# Mutating a nanobody against a Microbacterium RidA family protein

The starting design was a nanobody (VHH) that sat against a group of loops on its target, a RidA family protein from Microbacterium. All structures and binding effects described here were computed with a model, and none was measured.

Target sequence: MDIDIIAPDHESPEEGSFSPAMRAGGWVFTSGQVGERTNGTVPESFPDEVELALDNLESVLAAAGSDLAHVMRIEVILADMSDFAAMNEVYRKRMSAPRPARYTHGSALAPGYRVEFVATAVVVD

Starting nanobody: EVQLVESGGGLVQTGDSLRLSCAASGSTVSGYNMAWFRQAPGKQRELVARVSYLGDTDYADFAKVRFTISRDTAKQTVYLQMSSLRPEDTAVYYCAVYNRYQGYWGQGTQVTVSS

Folding the sequences together gives this model.
């Protein structure tokens, strides 16, 4: 079984502590994706940060030959669980039914981020 | 590892100015975003301002007019210039240095604004 290291065009996986995604046997495993713009800023509003985090997840999935519709399992980490409803509102609009198995919890995130997504997906045929 | 040391806090009067500094050591932080957060007693820590590794800035609404963030990459230092200080600005101010992968917090510096 061949194992592919997946990185967006402007990242080099050998220079970081982890790969943006790994692919093997038709399966894709992403690292945590946060709502950061390419210039390093984060949207002021929380719903926009969630949108951007999902955009970044989608970009990594696309580089691996997948997409949001082929996510099987998604983990959602919130810096503050009081944001659950606001996260879920954006999530339901972006993730088409049938939606992946989901695991949501609260935990400290790196400073400046309020949401993080981790996905396990299958490659699109 | 990155170690962060804040300085410049203290007790001031309403209307005064203060400049906070945060120096990073241990590793190069040129590729990191830098930010100031604050936490008043009994409240959640909140963003004050950030400056990205590319120099773009964001501010919380309460800070947009009265506070200015800047960074000196050669000195590995981020600054927060605070003017027209008010009692509600009383808090511990924390420096943060971070990217998409990891982040570091400073120990905090107390700012107290009296009437």
């Amino acid at each position: 079984m061949d194992i592919d290291i997946i990185a967006p065009d402007h990242e080099s996986p050998e220079e970081g502590s982890f790969s943006p995604a790994m692919r093997a046997g038709g399966w894709v495993f992403t690292s945590g994706q946060v709502g950061e713009r390419t210039n390093g800023t984060v949207p002021e509003s929380f719903p926009d940060e969630v949108e951007l985090a999902l955009d970044n997840l989608e970009s990594v999935l696309a580089a691996a030959g997948s997409d949001l519709a082929h996510v099987m399992r998604i983990e959602v980490i919130l810096a503050d669980m009081s944001d659950f409803a606001a996260m879920n509102e954006v999530y339901r609009k972006r993730m088409s039914a049938p939606r992946p198995a989901r695991y949501t919890h609260g935990s400290a995130l790196a400073p400046g981020y309020r949401v993080e997504f981790v996905a396990t997906a299958v490659v699109v045929d | 590892e990155v170690q962060l040391v804040e300085s410049g806090g203290g007790l001031v009067q309403t209307g005064d100015s203060l400049r906070l500094s945060c120096a990073a050591s241990g590793s190069t932080v040129s590729g990191y975003n830098m930010a100031w957060f604050r936490q008043a007693p009994g409240k959640q820590r909140e963003l004050v301002a950030r400056v990205s590794y590319l120099g773009d800035t964001d501010y919380a609404d309460f800070a947009k007019v009265r506070f200015t963030i800047s960074r000196d990459t050669a000195k590995q230092t981020v600054y927060l210039q605070m003017s027209s200080l008010r009692p509600e600005d009383t808090a511990v101010y924390y420096c943060a240095v971070y990217n998409r992968y990891q982040g570091y917090w400073g120990q905090g510096t107390q700012v107290t604004v009296s009437s």

Residues are numbered sequentially along each chain, not by an antibody scheme. The binder's CDR2 lay along the target loop from T38 to V42, while N33 in CDR1 hydrogen-bonded to target E36. Binder F37, A96, Y98 and W105 gathered around target P111. In CDR3, R100 and Y101 reached target E11, F18 and Q33, and framework residues D61 and K64 lay near target E44.

## Round 1: S52T

Binder S52, in CDR2, hydrogen-bonded to the backbone of target N39 and rested against G40. Changing it to threonine was predicted to be beneficial, and the variant became the parent sequence, the basis for subsequent mutations.

T52 kept both contacts and also touched target T41, so its extra methyl group probably filled space along the loop. The gain came despite lost hydrogen bonds from binder N33, R50 and Y53.

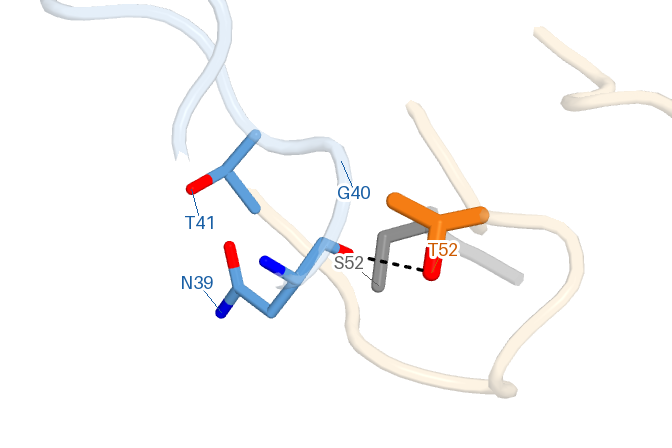
S52T beside target N39, G40 and T41, with the old side chain in gray, the new one in orange and target residues in blue. Here and below, any dashes link polar atoms that lie close in one sampled model; the text goes by what most predictions agree on, which may be fewer bonds.

## Round 2: R100Y

In the parent sequence, CDR3 residue R100 now formed a salt bridge with target E36. With tyrosine in its place, predicted affinity decreased, and the mutation was dropped.

Y100 lay against target F18 and V34 and hydrogen-bonded to the backbone of G32. These contacts apparently did not make up for removing a positive charge near an acidic side chain.

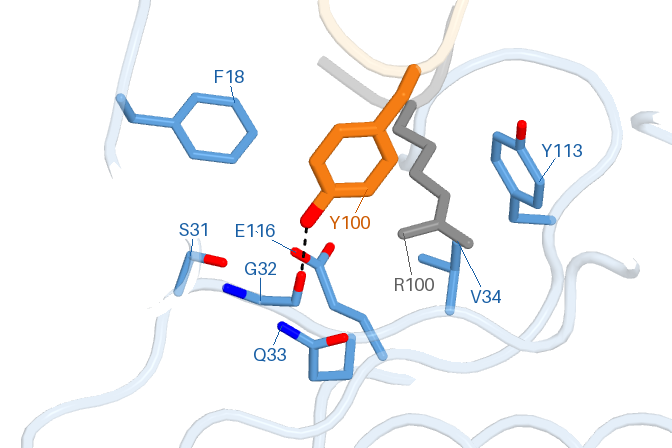
R100Y with nearby target residues, including F18, G32 and V34.

## Round 3: R100K

The same arginine, paired with target E36, was next changed to lysine. This mutation was predicted to be neutral, so the parent sequence stayed as it was.

K100 leaned on target Y113 and made no salt bridge. Taken with the tyrosine result, this suggested that a flexible, positive side chain mattered more than one particular ion pair.

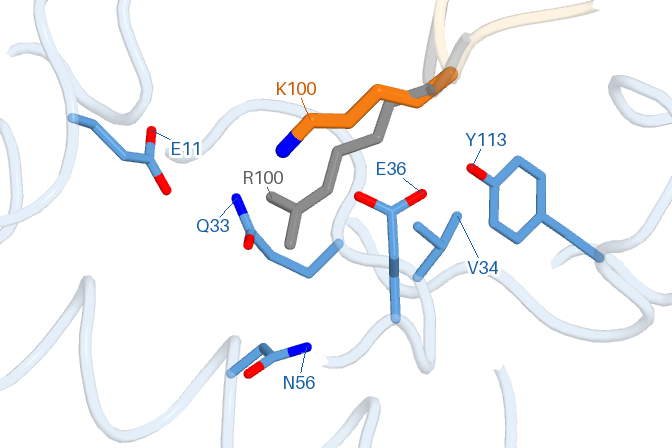
R100K among target residues including E11, E36 and Y113.

## Round 4: R50Q, T52N, D58K and Y98F

Three of these mutations fell in CDR2, where R50 touched target V42, T52 followed target N39 to T41, and D58 met target T41. The fourth replaced CDR3 residue Y98, which lay against target P111 and Y113. The combination was predicted to be strongly deleterious and was discarded.

The model could not place this variant reliably, leaving no new contacts to interpret. Removing one charge and reversing another may have disturbed CDR2, but no single mutation could be blamed.

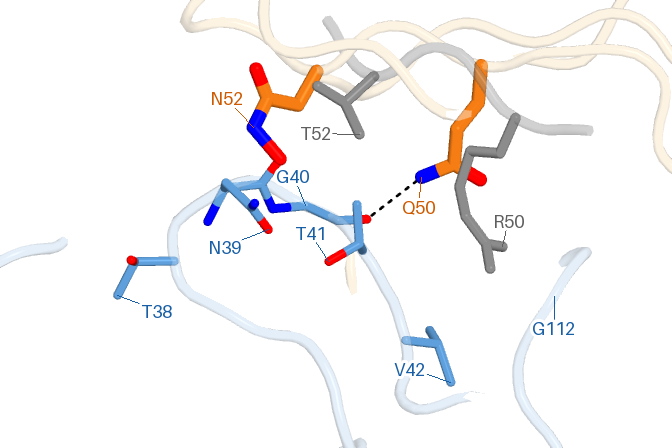
T52N and R50Q beside the target's T38 to V42 loop and G112.

## Round 5: D56Y

Binder D56, a CDR2 residue resting on target N39, was replaced by tyrosine. The variant was predicted to bind more tightly and became the parent sequence.

Y56 touched the same target residue. A broad aromatic ring may cover the asparagine's amide better than a short carboxylate, which is costly to shield from water, although the contacts alone did not explain the gain.

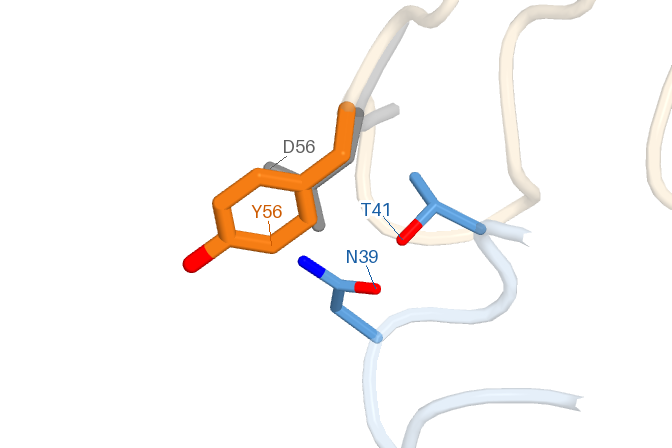
D56Y next to target N39 and T41.

## Round 6: Y98K

Lysine replaced binder Y98, whose ring lay against target P111 and Y113. Predicted affinity decreased sharply, and tyrosine was retained.

No dependable binding arrangement emerged. Aromatic rings pack well against proline, and lysine probably removed that flat surface while bringing a charge into a largely nonpolar cluster.

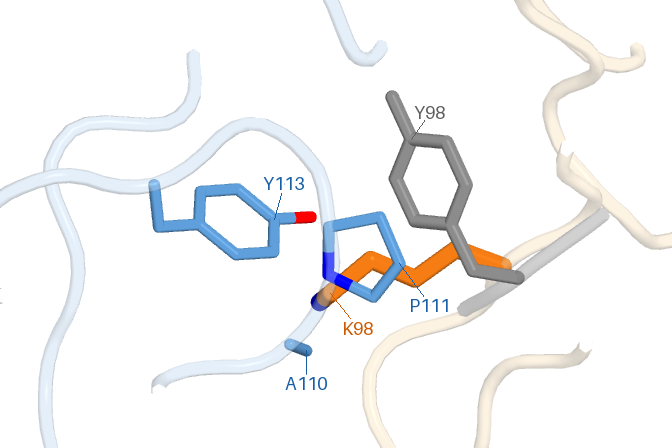
Y98K laid onto the parent sequence's pose, with target A110, P111 and Y113.

## Round 7: D58I

By this stage, binder D58 both touched target T41 and hydrogen-bonded to the backbone of V42. Substituting isoleucine gave a variant predicted to bind far more weakly, which was set aside.

Its position on the target was uncertain. An isoleucine side chain cannot form hydrogen bonds, so losing the link to the target backbone was a plausible cause.

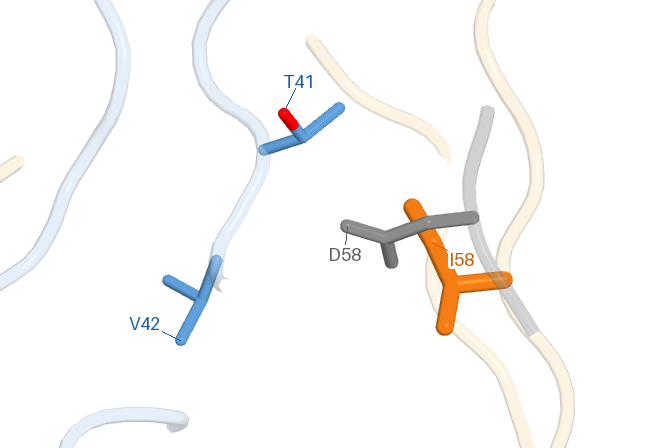
D58I beside target T41 and V42.

## Round 8: Y98F

Phenylalanine removed only the hydroxyl from binder Y98, the neighbor of target P111 and Y113. The mutation was predicted to be deleterious, though less so than lysine, and was not kept.

F98 retained both contacts, and binder K64 gained a salt bridge with target E44, so the contacts did not account for the decline. The hydroxyl may have helped position the ring or suited a partly exposed edge of the site.

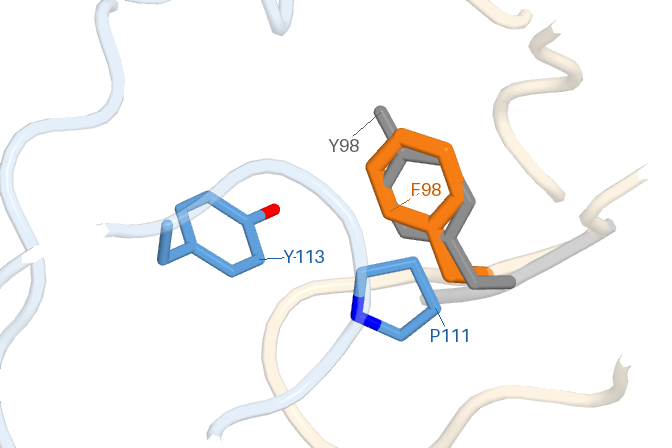
Y98F against target P111 and Y113.

## Round 9: Y98L

The ring of binder Y98, still against target P111 and Y113, was exchanged for the branched side chain of leucine. A large decrease in predicted affinity followed, leaving the parent sequence unchanged.

The model found no trustworthy pose. Because leucine fared worse than phenylalanine, hydrophobicity alone seemed insufficient here, and the ring's shape and reach probably mattered.

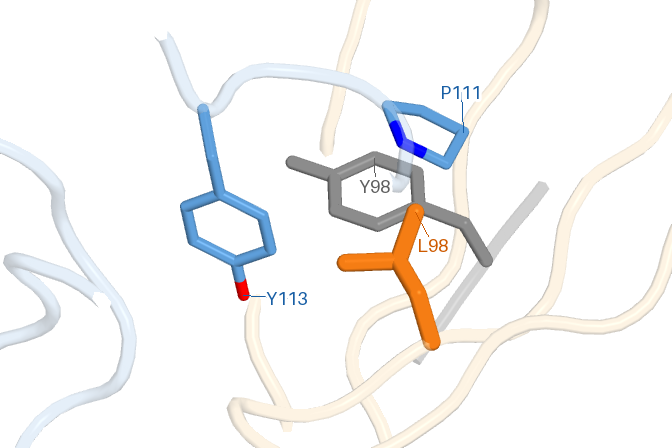
Y98L with target P111 and Y113.

## Round 10: Y101E

In CDR3, Y101 touched target G16 and F18 before being mutated to glutamate. Predicted affinity increased, and E101 was carried forward.

E101 kept the contact with target F18, while binder R100 gained one with target Y113 and lost a salt bridge it had been making with target E11. The benefit may have come from a rearrangement of CDR3, since glutamate found no charged partner on the target.

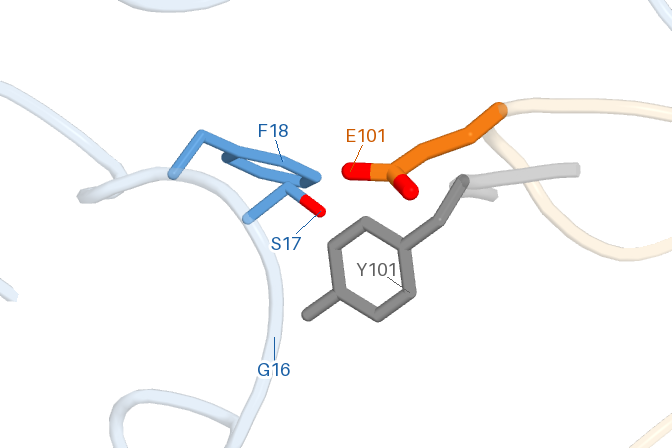
Y101E near target G16, S17 and F18.

## Round 11: Y56N, Y98V, N99W and E101I

Before these mutations, binder Y56 rested on target N39, and binder Y98 covered target P111, G112 and Y113. Further along CDR3, N99 only grazed target A110 and Y113, and E101 met target F18. Together, the changes were predicted to be highly deleterious, and none was kept.

The complex could not be modelled with confidence. Losing Y98 was a likely contributor, given the single mutations there, but the other three effects could not be separated.

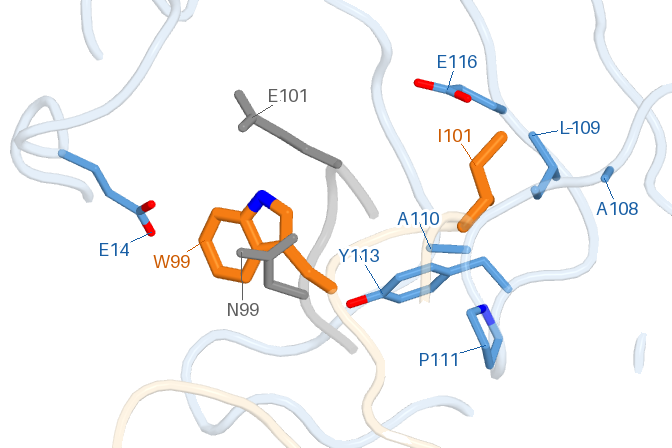
E101I and N99W laid onto the parent sequence's pose, with target residues including A110, P111 and Y113.

## Round 12: N33H, T52S, Y56D and D58S

Binder N33, in CDR1, made only glancing contact with target Y113. In CDR2, T52 lay along target N39 to T41, Y56 touched target N39, and D58 held target T41 and the V42 backbone. With all four mutated, the nanobody was predicted to bind much more weakly, so the parent sequence stood.

H33 hydrogen-bonded to target E36 and packed against it and G40, while D56 still touched target N39. S52 kept its backbone hydrogen bond but packed only against target G40, and S58 touched target T41 without bonding to V42. Reversing two earlier gains and losing that bond probably outweighed anything histidine added.

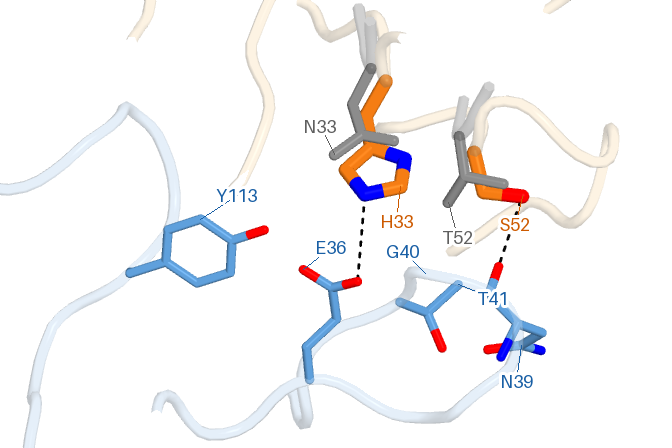
T52S and N33H with target E36, N39, G40, T41 and Y113.

## Round 13: T28G, N33H, L54Q and R100K

In CDR1, T28 had no consistent target contact and N33 just brushed target Y113. CDR2 residue L54 rested on target N39. Binder R100 lay against target V34, E36 and Y113 and hydrogen-bonded to the G32 backbone. This set was predicted to be beneficial, and all four mutations entered the parent sequence.

H33 hydrogen-bonded to target E36, and K100 formed a salt bridge with that same glutamate while packing against it and V34. Q54 kept the contact with target N39 and added a hydrogen bond to the T38 backbone. G28 made no steady contact. Better polar pairing was a reasonable explanation, but the credit belonged to the set, and R100K alone had earlier been predicted to be neutral.

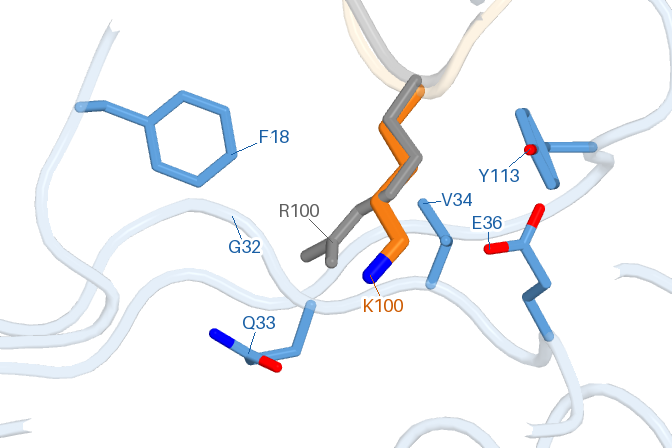
R100K among target residues including G32, V34, E36 and Y113.

## Round 14: D58V

Valine replaced binder D58, which still touched target T41 and hydrogen-bonded to the V42 backbone. Predicted affinity decreased steeply, and aspartate stayed.

V58 kept the contact with target T41 but lost the hydrogen bond. Elsewhere, binder R50 lost its packing against target V42, binder D61 its packing against target E44, and binder K100 its salt bridge with target E36. Together with the isoleucine result, this suggested that the carboxylate helped seat the wider interface.

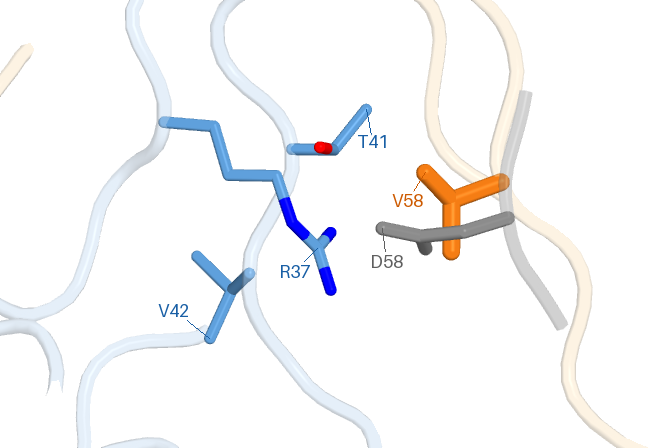
D58V beside target R37, T41 and V42.

## Round 15: T57S

CDR2 residue T57, which scarcely reached target T41, was trimmed to serine. Predicted affinity was essentially unchanged, and the mutation was not adopted.

S57 made the same marginal contact, so the threonine's methyl group probably contributed little.

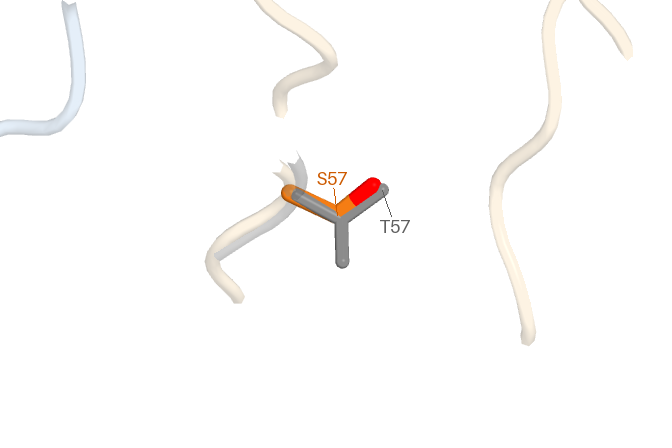
T57S, with no target residue close enough to be drawn.

## Round 16: T57R

The same threonine, at the fringe of target T41, was changed to arginine. This variant was predicted to bind more weakly, and T57 remained.

R57 made no lasting contact with the target, so the contacts offered little explanation. Its bulk or charge may have unsettled its binder neighbors Y56 and D58 in a way that serine did not.

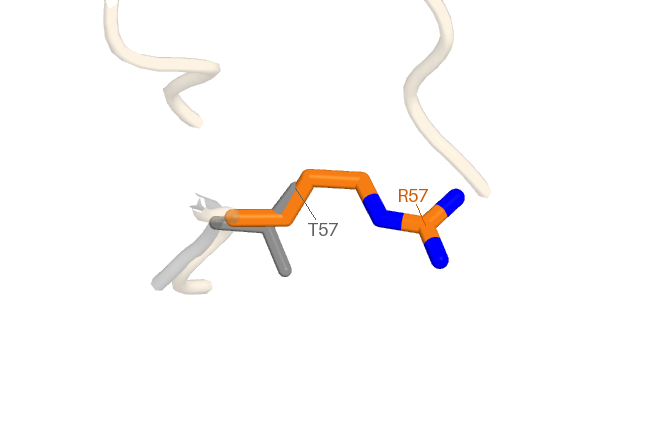
T57R, with no target residue near enough to be shown.

## The final design

The best design was the one from round 13, carrying T28G, N33H, S52T, L54Q, D56Y, R100K and Y101E. It was predicted to bind far more tightly than the starting nanobody, and its interface was modelled with confidence.

Final sequence: EVQLVESGGGLVQTGDSLRLSCAASGSGVSGYHMAWFRQAPGKQRELVARVTYQGYTDYADFAKVRFTISRDTAKQTVYLQMSSLRPEDTAVYYCAVYNKEQGYWGQGTQVTVSS

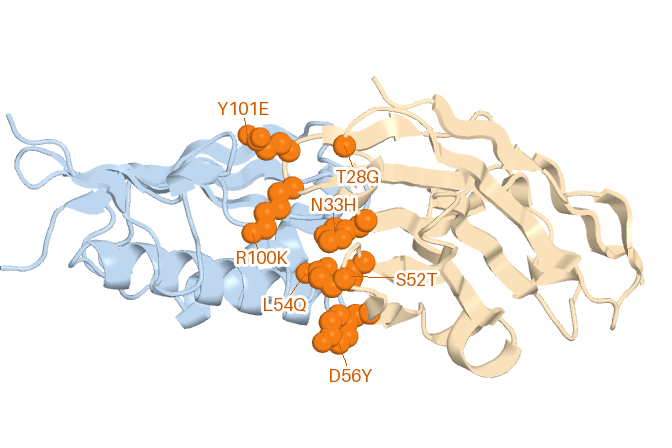
The whole final complex, with the target in pale blue, the binder in pale orange and side chains that differ from the start as orange spheres.

## What this target wants from a binder

The predictions favor a nonpolar, aromatic cradle around target P111, supplied by binder F37, A96, Y98 and W105. Of these, only position 98 was varied, and it preferred tyrosine. Phenylalanine lowered predicted affinity, and leucine or lysine lowered it greatly.

Along the target loop from T38 to V42, they favor side chains that pack closely and hydrogen-bond to the backbone, as binder T52, Q54 and D58 did, with a tyrosine at binder position 56 against target N39. Single mutations supported T52, Y56 and D58, whereas Q54 arrived only in a group. Near target E36, the favored design offered a positive side chain at binder position 100 and a hydrogen-bonding histidine at 33, the latter never tested alone. Binder position 101 did better with glutamate than with tyrosine.

The predictions argue against branched hydrophobic residues in place of binder D58, any of the tested replacements for Y98, tyrosine at 100, and arginine at 57, where a small hydroxyl-bearing side chain sufficed.